Engineer: The target is a Rieske 2Fe-2S domain-containing protein from Spongiibacteraceae, and the binder is a 115-residue nanobody.

Target sequence: MQLVIESDGKRELIETPELKPETSVQIDAFKKDLLVVKDASGEVYAIENYCPHAIQKLADGEVIGSMIKCKKHGAVFSLVDGRCIGNERIGNLNKYSVSEVDGAIIIKL

Starting nanobody: QVQLVESGGGLVQAGGSLRLSCAASGFTSGIYEMAWYRQAPGKEREWVAAIITFLGIEKYADSVKGRFTISRDNAKNTVYLQMNSLKPEDTAVYYCYVFSGGVYWGQGTQVTVSA

Predicted starting complex, target first:
Amino acid sequence: MQLVIESDGKRELIETPELKPETSVQIDAFKKDLLVVKDASGEVYAIENYCPHAIQKLADGEVIGSMIKCKKHGAVFSLVDGRCIGNERIGNLNKYSVSEVDGAIIIKL
Amino acid sequence: QVQLVESGGGLVQAGGSLRLSCAASGFTSGIYEMAWYRQAPGKEREWVAAIITFLGIEKYADSVKGRFTISRDNAKNTVYLQMNSLKPEDTAVYYCYVFSGGVYWGQGTQVTVSA
Repeated sequence: MQLVIESDGKRELIETPELKPETSVQIDAFKKDLLVVKDASGEVYAIENYCPHAIQKLADGEVIGSMIKCKKHGAVFSLVDGRCIGNERIGNLNKYSVSEVDGAIIIKL
Repeated sequence: QVQLVESGGGLVQAGGSLRLSCAASGFTSGIYEMAWYRQAPGKEREWVAAIITFLGIEKYADSVKGRFTISRDNAKNTVYLQMNSLKPEDTAVYYCYVFSGGVYWGQGTQVTVSA
């Protein structure tokens, strides 16, 4: 799949293998560690590759349904709205805008 | 003692309809997602449809759009899958899935669609 990462009017083009449902890929762009996640329905999300409450990369976690589970303490976040499920005191995922244009996935930082 | 009990499976001819139910009980946390997955013999389990309950959003796999409808009775914590225009390739064991602070799976109900 073709990713276009946009930041401050600049673009990086990255090609990756097509994601299967309930998988993710780590992307470095504009000195950020990003995680591109495909949920069970095939919808694509872009998030910062760190758990909001722990020093842990989310790429090491599990994607299931529309959720992502952090490996370290098992915190679970909704990919749809970014909230930690069952613990409102933990911060949300840092989500980036995602759209699709002419078969490319556009991620705005 | 969380329980998920699926029902409504069976044998049906192609073009027919079935309605699956999944009754969820014993949950002390809120239910955030309810979904159906299916697994055909020799294949990996695949997602079919979901309700993201806290957003009121329903989602469907492309292979079932326009034929299947997911719905929920919030008062009973029950999710339904109305399956219309069934095809032989819909033959599988259908599993209820609930997310409520953790992941829970039902034991499955068999759906068989004959040509």

Where is the site?

Analyst: It spans strands and loops of the target, including hydrophobic Ile64, Met67, Val76, Val80 and Ile85, polar Ser41, Ser66 and Ser78, and acidic Asp39, Glu43 and Asp81. Numbering is sequential along each chain, not by an antibody scheme. Every structure and outcome here is computed rather than measured.

Engineer: Does Phe99Tyr/Gly101Leu, in CDR3, make the nanobody a better or a worse binder?

Analyst: Neither; predicted binding stays comparable. The starting nanobody has no reliable placement on the target. In the mutant, Tyr99 rests on the target's Met67, Val76 and Ile85, while Leu101 grazes Ile85 and Gly86. These contacts bring no clear gain, so the start remains the working design.

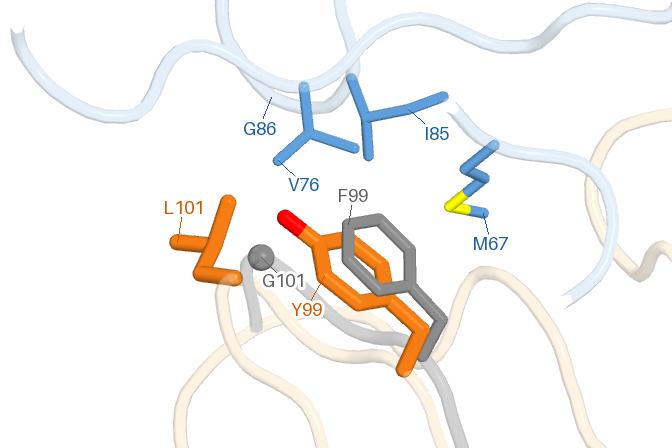
Phe99Tyr/Gly101Leu, with old side chains gray, new ones orange, and target Met67, Val76, Ile85 and Gly86 blue. The close-ups each come from a single predicted structure, whose polar contacts are dashed; the text follows the consensus of the predictions, so the two can differ.

Engineer: Is Phe54His, in CDR2, a favourable substitution?

Analyst: Yes, it is predicted to be favourable, and it enters the working design. The nanobody now takes a defined position, with His54 against the target's Ile85. Histidine keeps a flat ring but adds hydrogen-bonding ability, which may suit a spot bordered by polar groups.

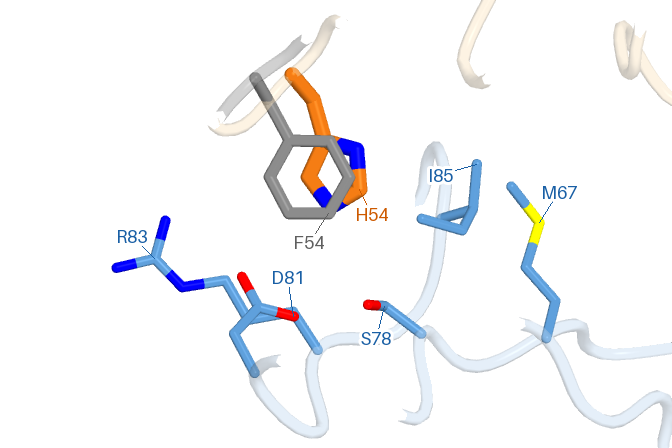
Phe54His with target Met67, Ser78, Asp81, Arg83 and Ile85.

Engineer: Does Tyr32Leu, in CDR1, undermine the working design?

Analyst: Yes, predicted binding is worse, so it is set aside. Tyr32 lies against the target's Ile85, and with leucine the nanobody's placement becomes uncertain. In this background, the larger ring may be needed to steady the interface.

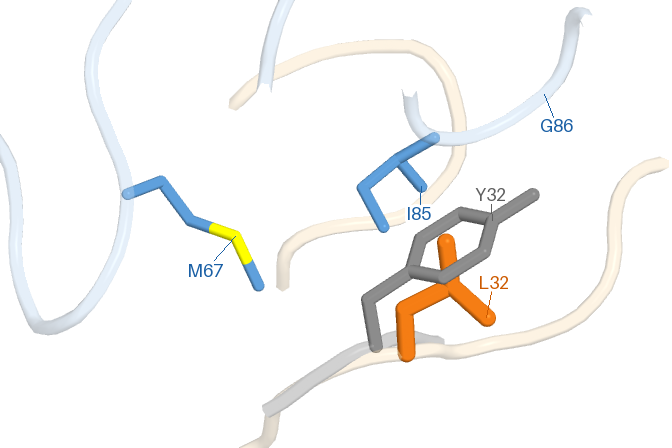
Tyr32Leu with target Met67, Ile85 and Gly86.

Engineer: Is the binder better or worse with Glu33Asp/Val103Gly?

Analyst: Worse, by prediction. Glu33 in CDR1 hydrogen-bonds to the target's Ser66 and touches Met67, while Val103 in CDR3 meets the target's Ile64. The mutant has no dependable placement. Both substitutions shorten a contacting side chain, so either could be responsible.

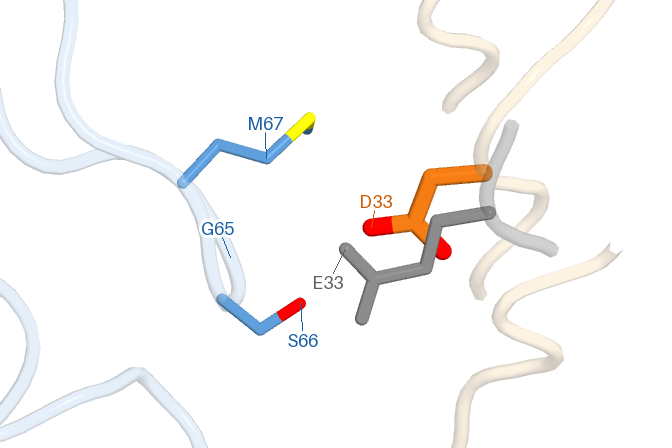
Glu33Asp with target Gly65, Ser66 and Met67.

Engineer: Does Ile52Val, in CDR2, favour binding?

Analyst: It is neutral in the prediction and is not kept. Ile52 only brushes the target's Ser66 and Val80, and valine still brushes Ser66, so the missing carbon probably contributes little. The binder's Lys59 also loses a hydrogen bond to the target's Ser41, at no evident cost.

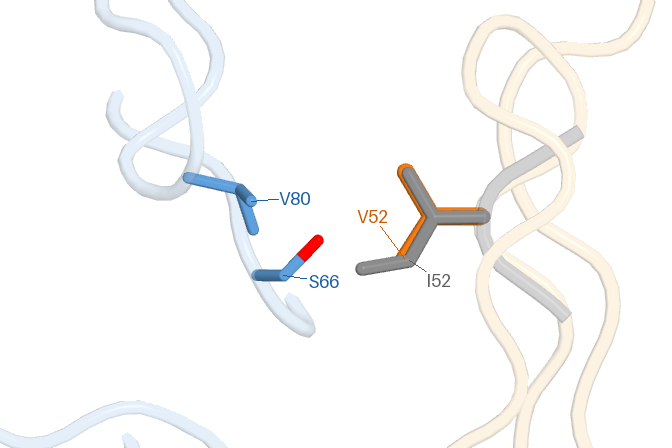
Ile52Val with target Ser66 and Val80.

Engineer: Does Tyr32Leu/Gly102Asp undercut what the working design does well?

Analyst: No, it is predicted to build on it, and both substitutions are kept. Leu32 takes over tyrosine's contact with the target's Ile85. The binder's Glu33 gains contact with target Gly65, while its Val103 eases off target Ile64. Leucine alone is harmful, so Asp102 in CDR3 appears to make the difference in this pairing. Position 102 has no lasting target contact before or after, leaving the mechanism unclear.

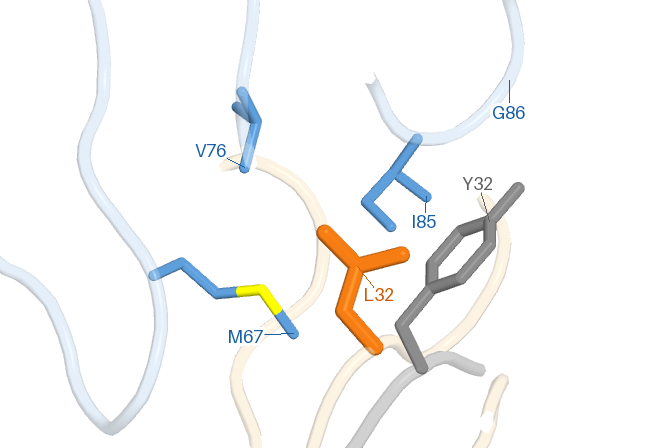
Tyr32Leu with target Met67, Val76, Ile85 and Gly86.

Engineer: Does His54Trp/Lys59Arg, in CDR2, give a better or a worse binder?

Analyst: A far worse one, as modelled. His54 hydrogen-bonds to the target's Ser78 and rests on Ile85. Lys59 forms salt bridges with the target's Asp39 and Glu43 and a hydrogen bond to Ser41. The mutant cannot be placed with confidence. Arginine preserves the charge, so bulk or shape at either position is the likelier problem.

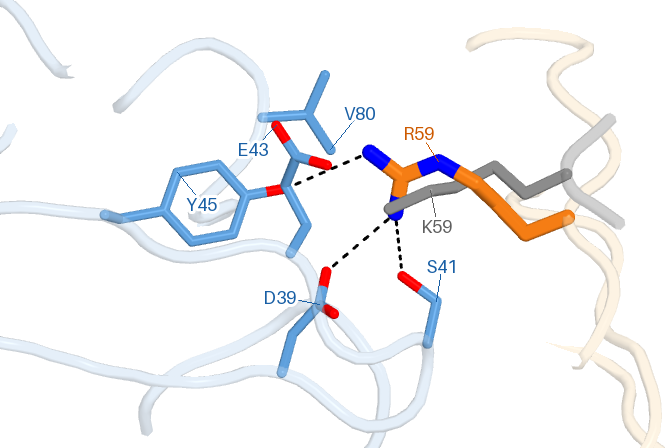
Lys59Arg with target Asp39, Ser41, Glu43, Tyr45 and Val80.

Engineer: Is Phe99Arg favourable?

Analyst: No, it is predicted to be unfavourable. Phe99 covers the target's Ile64, Met67 and Val76, whereas arginine keeps only the last two, and binder Ile52 slips off target Ser66. The binder's Tyr37 and Tyr97 gain contacts with target Glu22 and Ile64, respectively, but these apparently cannot offset putting a charge on a hydrophobic patch.

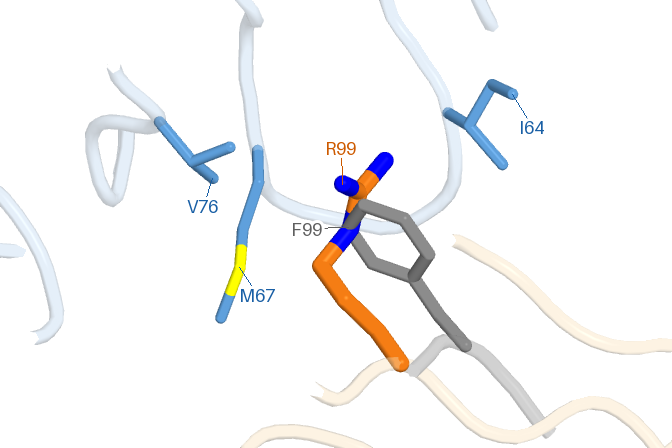
Phe99Arg with target Ile64, Met67 and Val76.

Engineer: Does Glu33Asp/Ile52Tyr set the working design back?

Analyst: Yes, predicted binding falls sharply. Glu33 hydrogen-bonds to both the backbone and side chain of the target's Ser66. In the mutant, Tyr52 makes those bonds, and Asp33 merely skims target Met67 and Ile85. A new salt bridge from binder Asp102 to target Lys69 does not rescue it. Aspartate may be too short, or tyrosine may displace it.

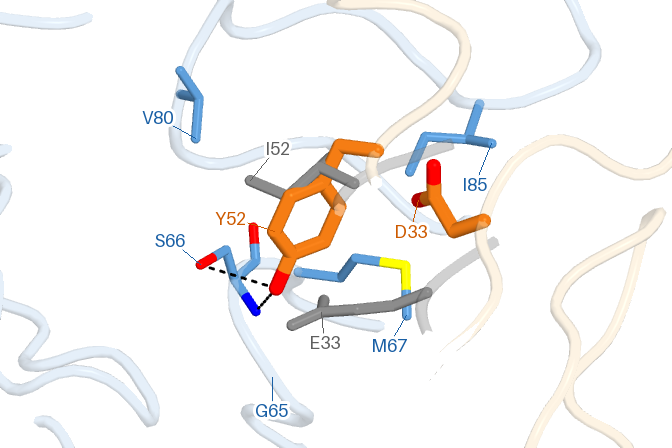
Glu33Asp/Ile52Tyr with target Gly65, Ser66, Met67, Val80 and Ile85.

Engineer: Is the binder better or worse for Gly30Pro, in CDR1?

Analyst: Better, by prediction, and proline is carried forward. Neither residue holds a target contact, but the binder's Leu32 now reaches the target's Val76. Proline restricts the backbone, so it may help by shaping the loop.

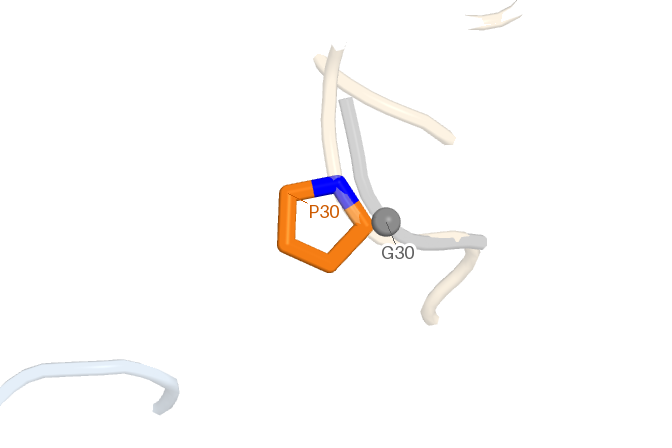
Gly30Pro, with no target residue close enough to draw.

Engineer: Is Thr53Val, in CDR2, a helpful substitution?

Analyst: Yes, it is computed to be favourable and joins the working design. Neither side chain steadily touches the target, and binder Leu32 loses its contact with target Val76. The contacts do not explain this gain.

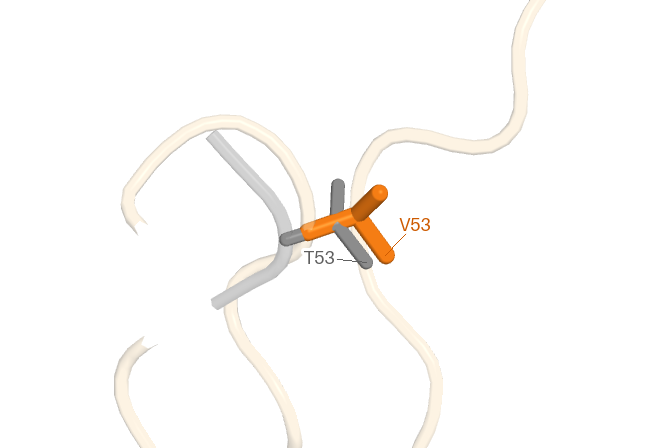
Thr53Val, with no target residue close enough to draw.

Engineer: Does Tyr97Ser/Val103Ile, in CDR3, undermine the working design?

Analyst: Yes, severely, in the prediction. Tyr97 lightly touches the target's Glu22, Ile64 and Gly65, and serine gives that up, although Ile103 settles against Ile64. The tyrosine may support the binder's own loop, but the two effects cannot be separated.

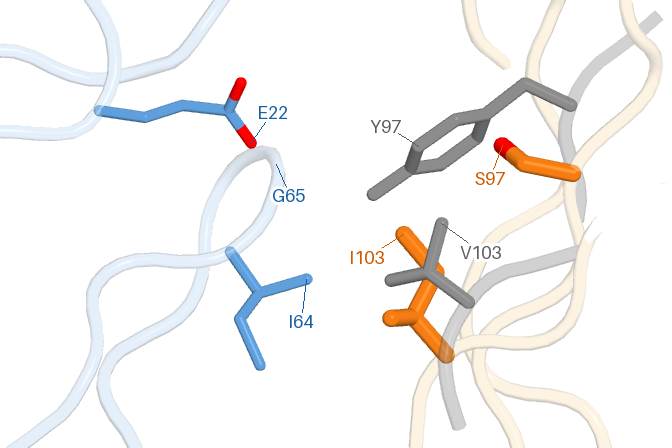
Tyr97Ser/Val103Ile with target Glu22, Ile64 and Gly65.

Engineer: Does Leu32Pro make a better or a worse binder?

Analyst: The predicted binder is far worse. Leu32 contacts the target's Met67 and Ile85, and proline keeps only Ile85. Binder Glu33 shifts from target Gly65 to Met67, and binder His54 loses target Ile85. Proline here probably distorts a stretch of loop that meets the target directly.

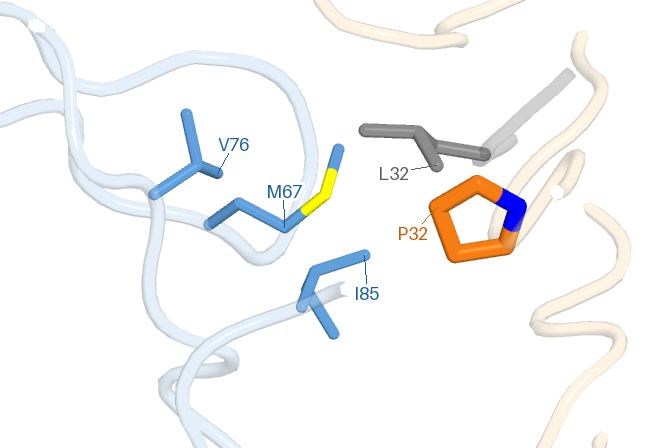
Leu32Pro with target Met67, Val76 and Ile85.

Engineer: Is Leu32Phe/His54Phe favourable for binding?

Analyst: No, it is modelled as unfavourable. Phe32 adds the target's Val76 to leucine's contacts, and Phe54 still meets the target's Ile85, so lost packing is no explanation. Removing histidine's polarity would fit the earlier Phe54His result, though Phe32 may share the blame.

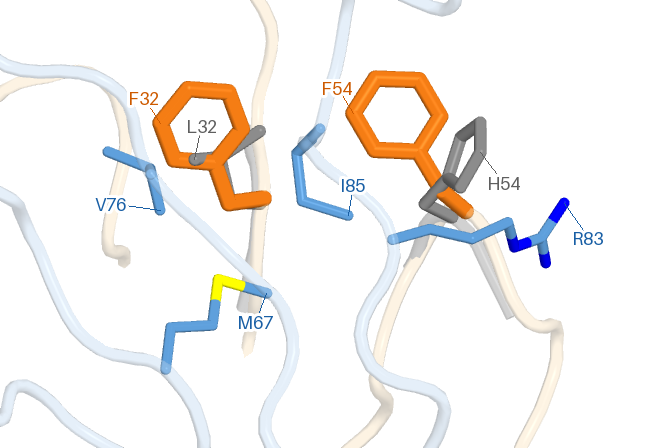
Leu32Phe/His54Phe with target Met67, Val76, Arg83 and Ile85.

Engineer: Does Phe99Tyr alone weaken the working design?

Analyst: No, predicted binding keeps pace, and Phe99 stays. Tyrosine holds the target's Ile64 and Met67 but loses Val76. The shared aromatic ring seems to do most of the work.

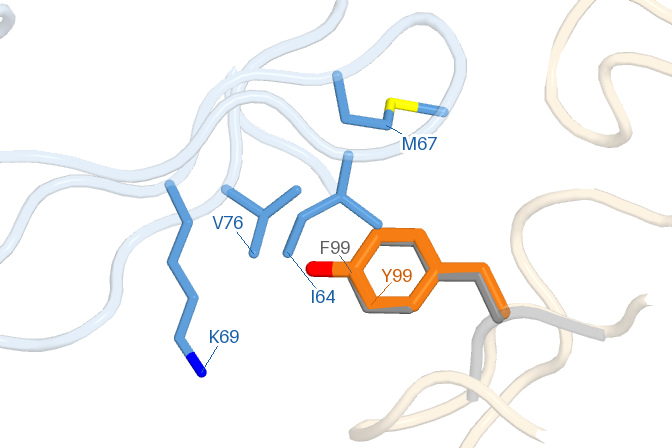
Phe99Tyr with target Ile64, Met67, Lys69 and Val76.

Engineer: Is the CDR2 mutant Ile52Val/Ile57Leu a better or a worse binder?

Analyst: A better one, as predicted, and both substitutions are kept. Leu57 reaches the target's Val80, where Ile57 has no stable contact, while Val52 only grazes target Ser66 and Met67. The binder's Leu32, Glu33 and His54 gain packing against target Val76, Ser66 and Asp81, respectively. Ile52Val alone is neutral in an earlier background, which suggests, without proving, that leucine's different branching helps.

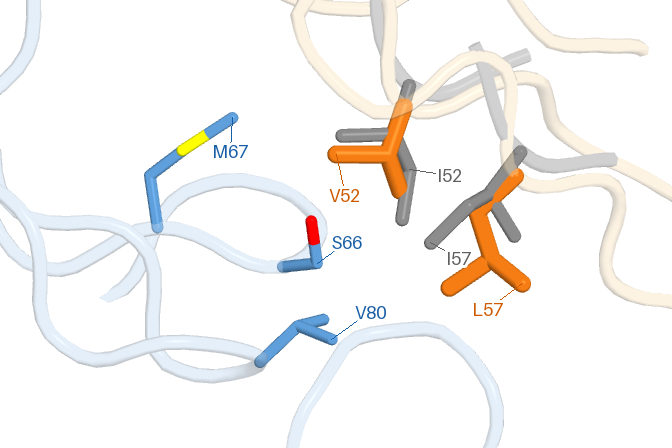
Ile52Val/Ile57Leu with target Ser66, Met67 and Val80.

Engineer: Is Phe99Met a favourable substitution?

Analyst: No, the prediction is unfavourable. Methionine keeps the target's Ile64 and Met67 but loses Val76, and binder Glu33 packs less against target Ser66. Tyrosine also loses Val76 without harm, so the missing rigid ring is the likelier cause.

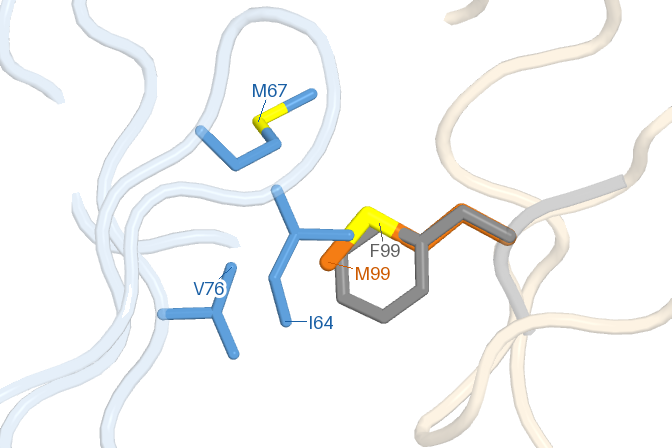
Phe99Met with target Ile64, Met67 and Val76.

Engineer: Does Phe99Arg undermine the working design as it now stands?

Analyst: Yes, predicted binding is far worse. Arginine forms a salt bridge with the target's Glu62, but gives up Ile64 and sits near the target's positive Lys69. Binder Lys59 also loses its salt bridge to target Glu43. Repulsion and poorer packing probably outweigh the new ion pair.

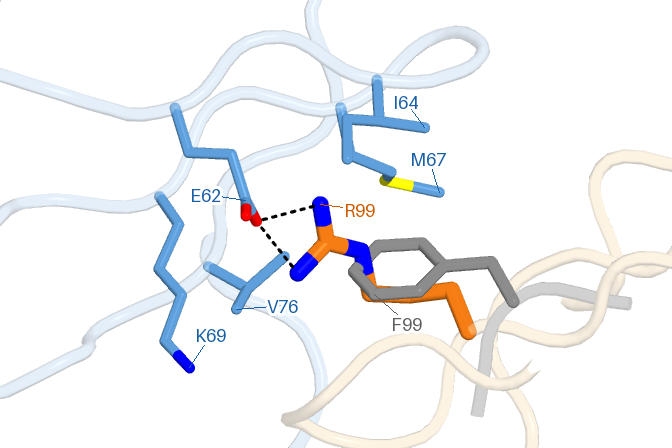
Phe99Arg with target Glu62, Ile64, Met67, Lys69 and Val76.

Engineer: Does Leu55Glu, in CDR2, leave the binder better or worse?

Analyst: Far worse, by prediction. Leu55 lies against the target's Val80 and Asp81. Glutamate keeps both contacts and hydrogen-bonds to target Ser78, but brings its negative charge close to Asp81. The binder's Leu32, Glu33 and His54 each lose a contact, suggesting that repulsion loosens the wider interface.

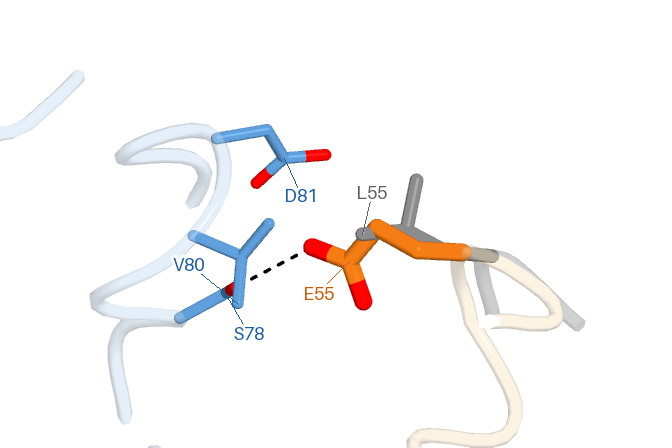
Leu55Glu with target Ser78, Val80 and Asp81.

Engineer: Which design is best overall?

Analyst: The one carrying Gly30Pro/Tyr32Leu/Ile52Val/Thr53Val/Phe54His/Ile57Leu/Gly102Asp. It is predicted to bind far better than the start, with a confidently modelled interface.

Final sequence: QVQLVESGGGLVQAGGSLRLSCAASGFTSPILEMAWYRQAPGKEREWVAAIVVHLGLEKYADSVKGRFTISRDNAKNTVYLQMNSLKPEDTAVYYCYVFSGDVYWGQGTQVTVSA

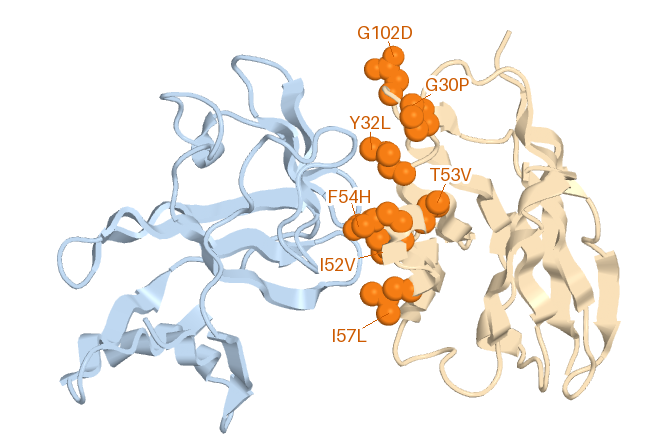
The final complex, with the target pale blue, the binder pale orange, and side chains that differ from the start as orange spheres.

Engineer: What does this target want from a binder?

Analyst: The predictions favour hydrophobic cover combined with well-placed polar groups. The cover comes from an aromatic ring at binder position 99 over target Ile64, Met67 and Val76, and from leucines at 55 and 57 against target Val80. Leu32 covers target Val76 and Ile85, though it improves on tyrosine only when paired with Asp102.

Among the polar groups, they favour Glu33 for hydrogen bonds to target Ser66, and His54, which in the final design rests on target Ile85 and hydrogen-bonds to Asp81. Lys59 pairs with target Asp39 and Glu43 and hydrogen-bonds to Ser41 and Tyr45, while framework Trp47 lies against target Ala40 and Ser41. The binder's Pro30 and Val53 help without steady target contact.

The predictions disfavour arginine or methionine at binder position 99, a negative charge at 55 and proline at 32. Shortening Glu33 or Tyr97 and enlarging His54 or Lys59 also look risky, although that evidence comes only from paired substitutions. An extra hydrogen bond or salt bridge is no predicted gain here when it comes with lost packing or a nearby like charge.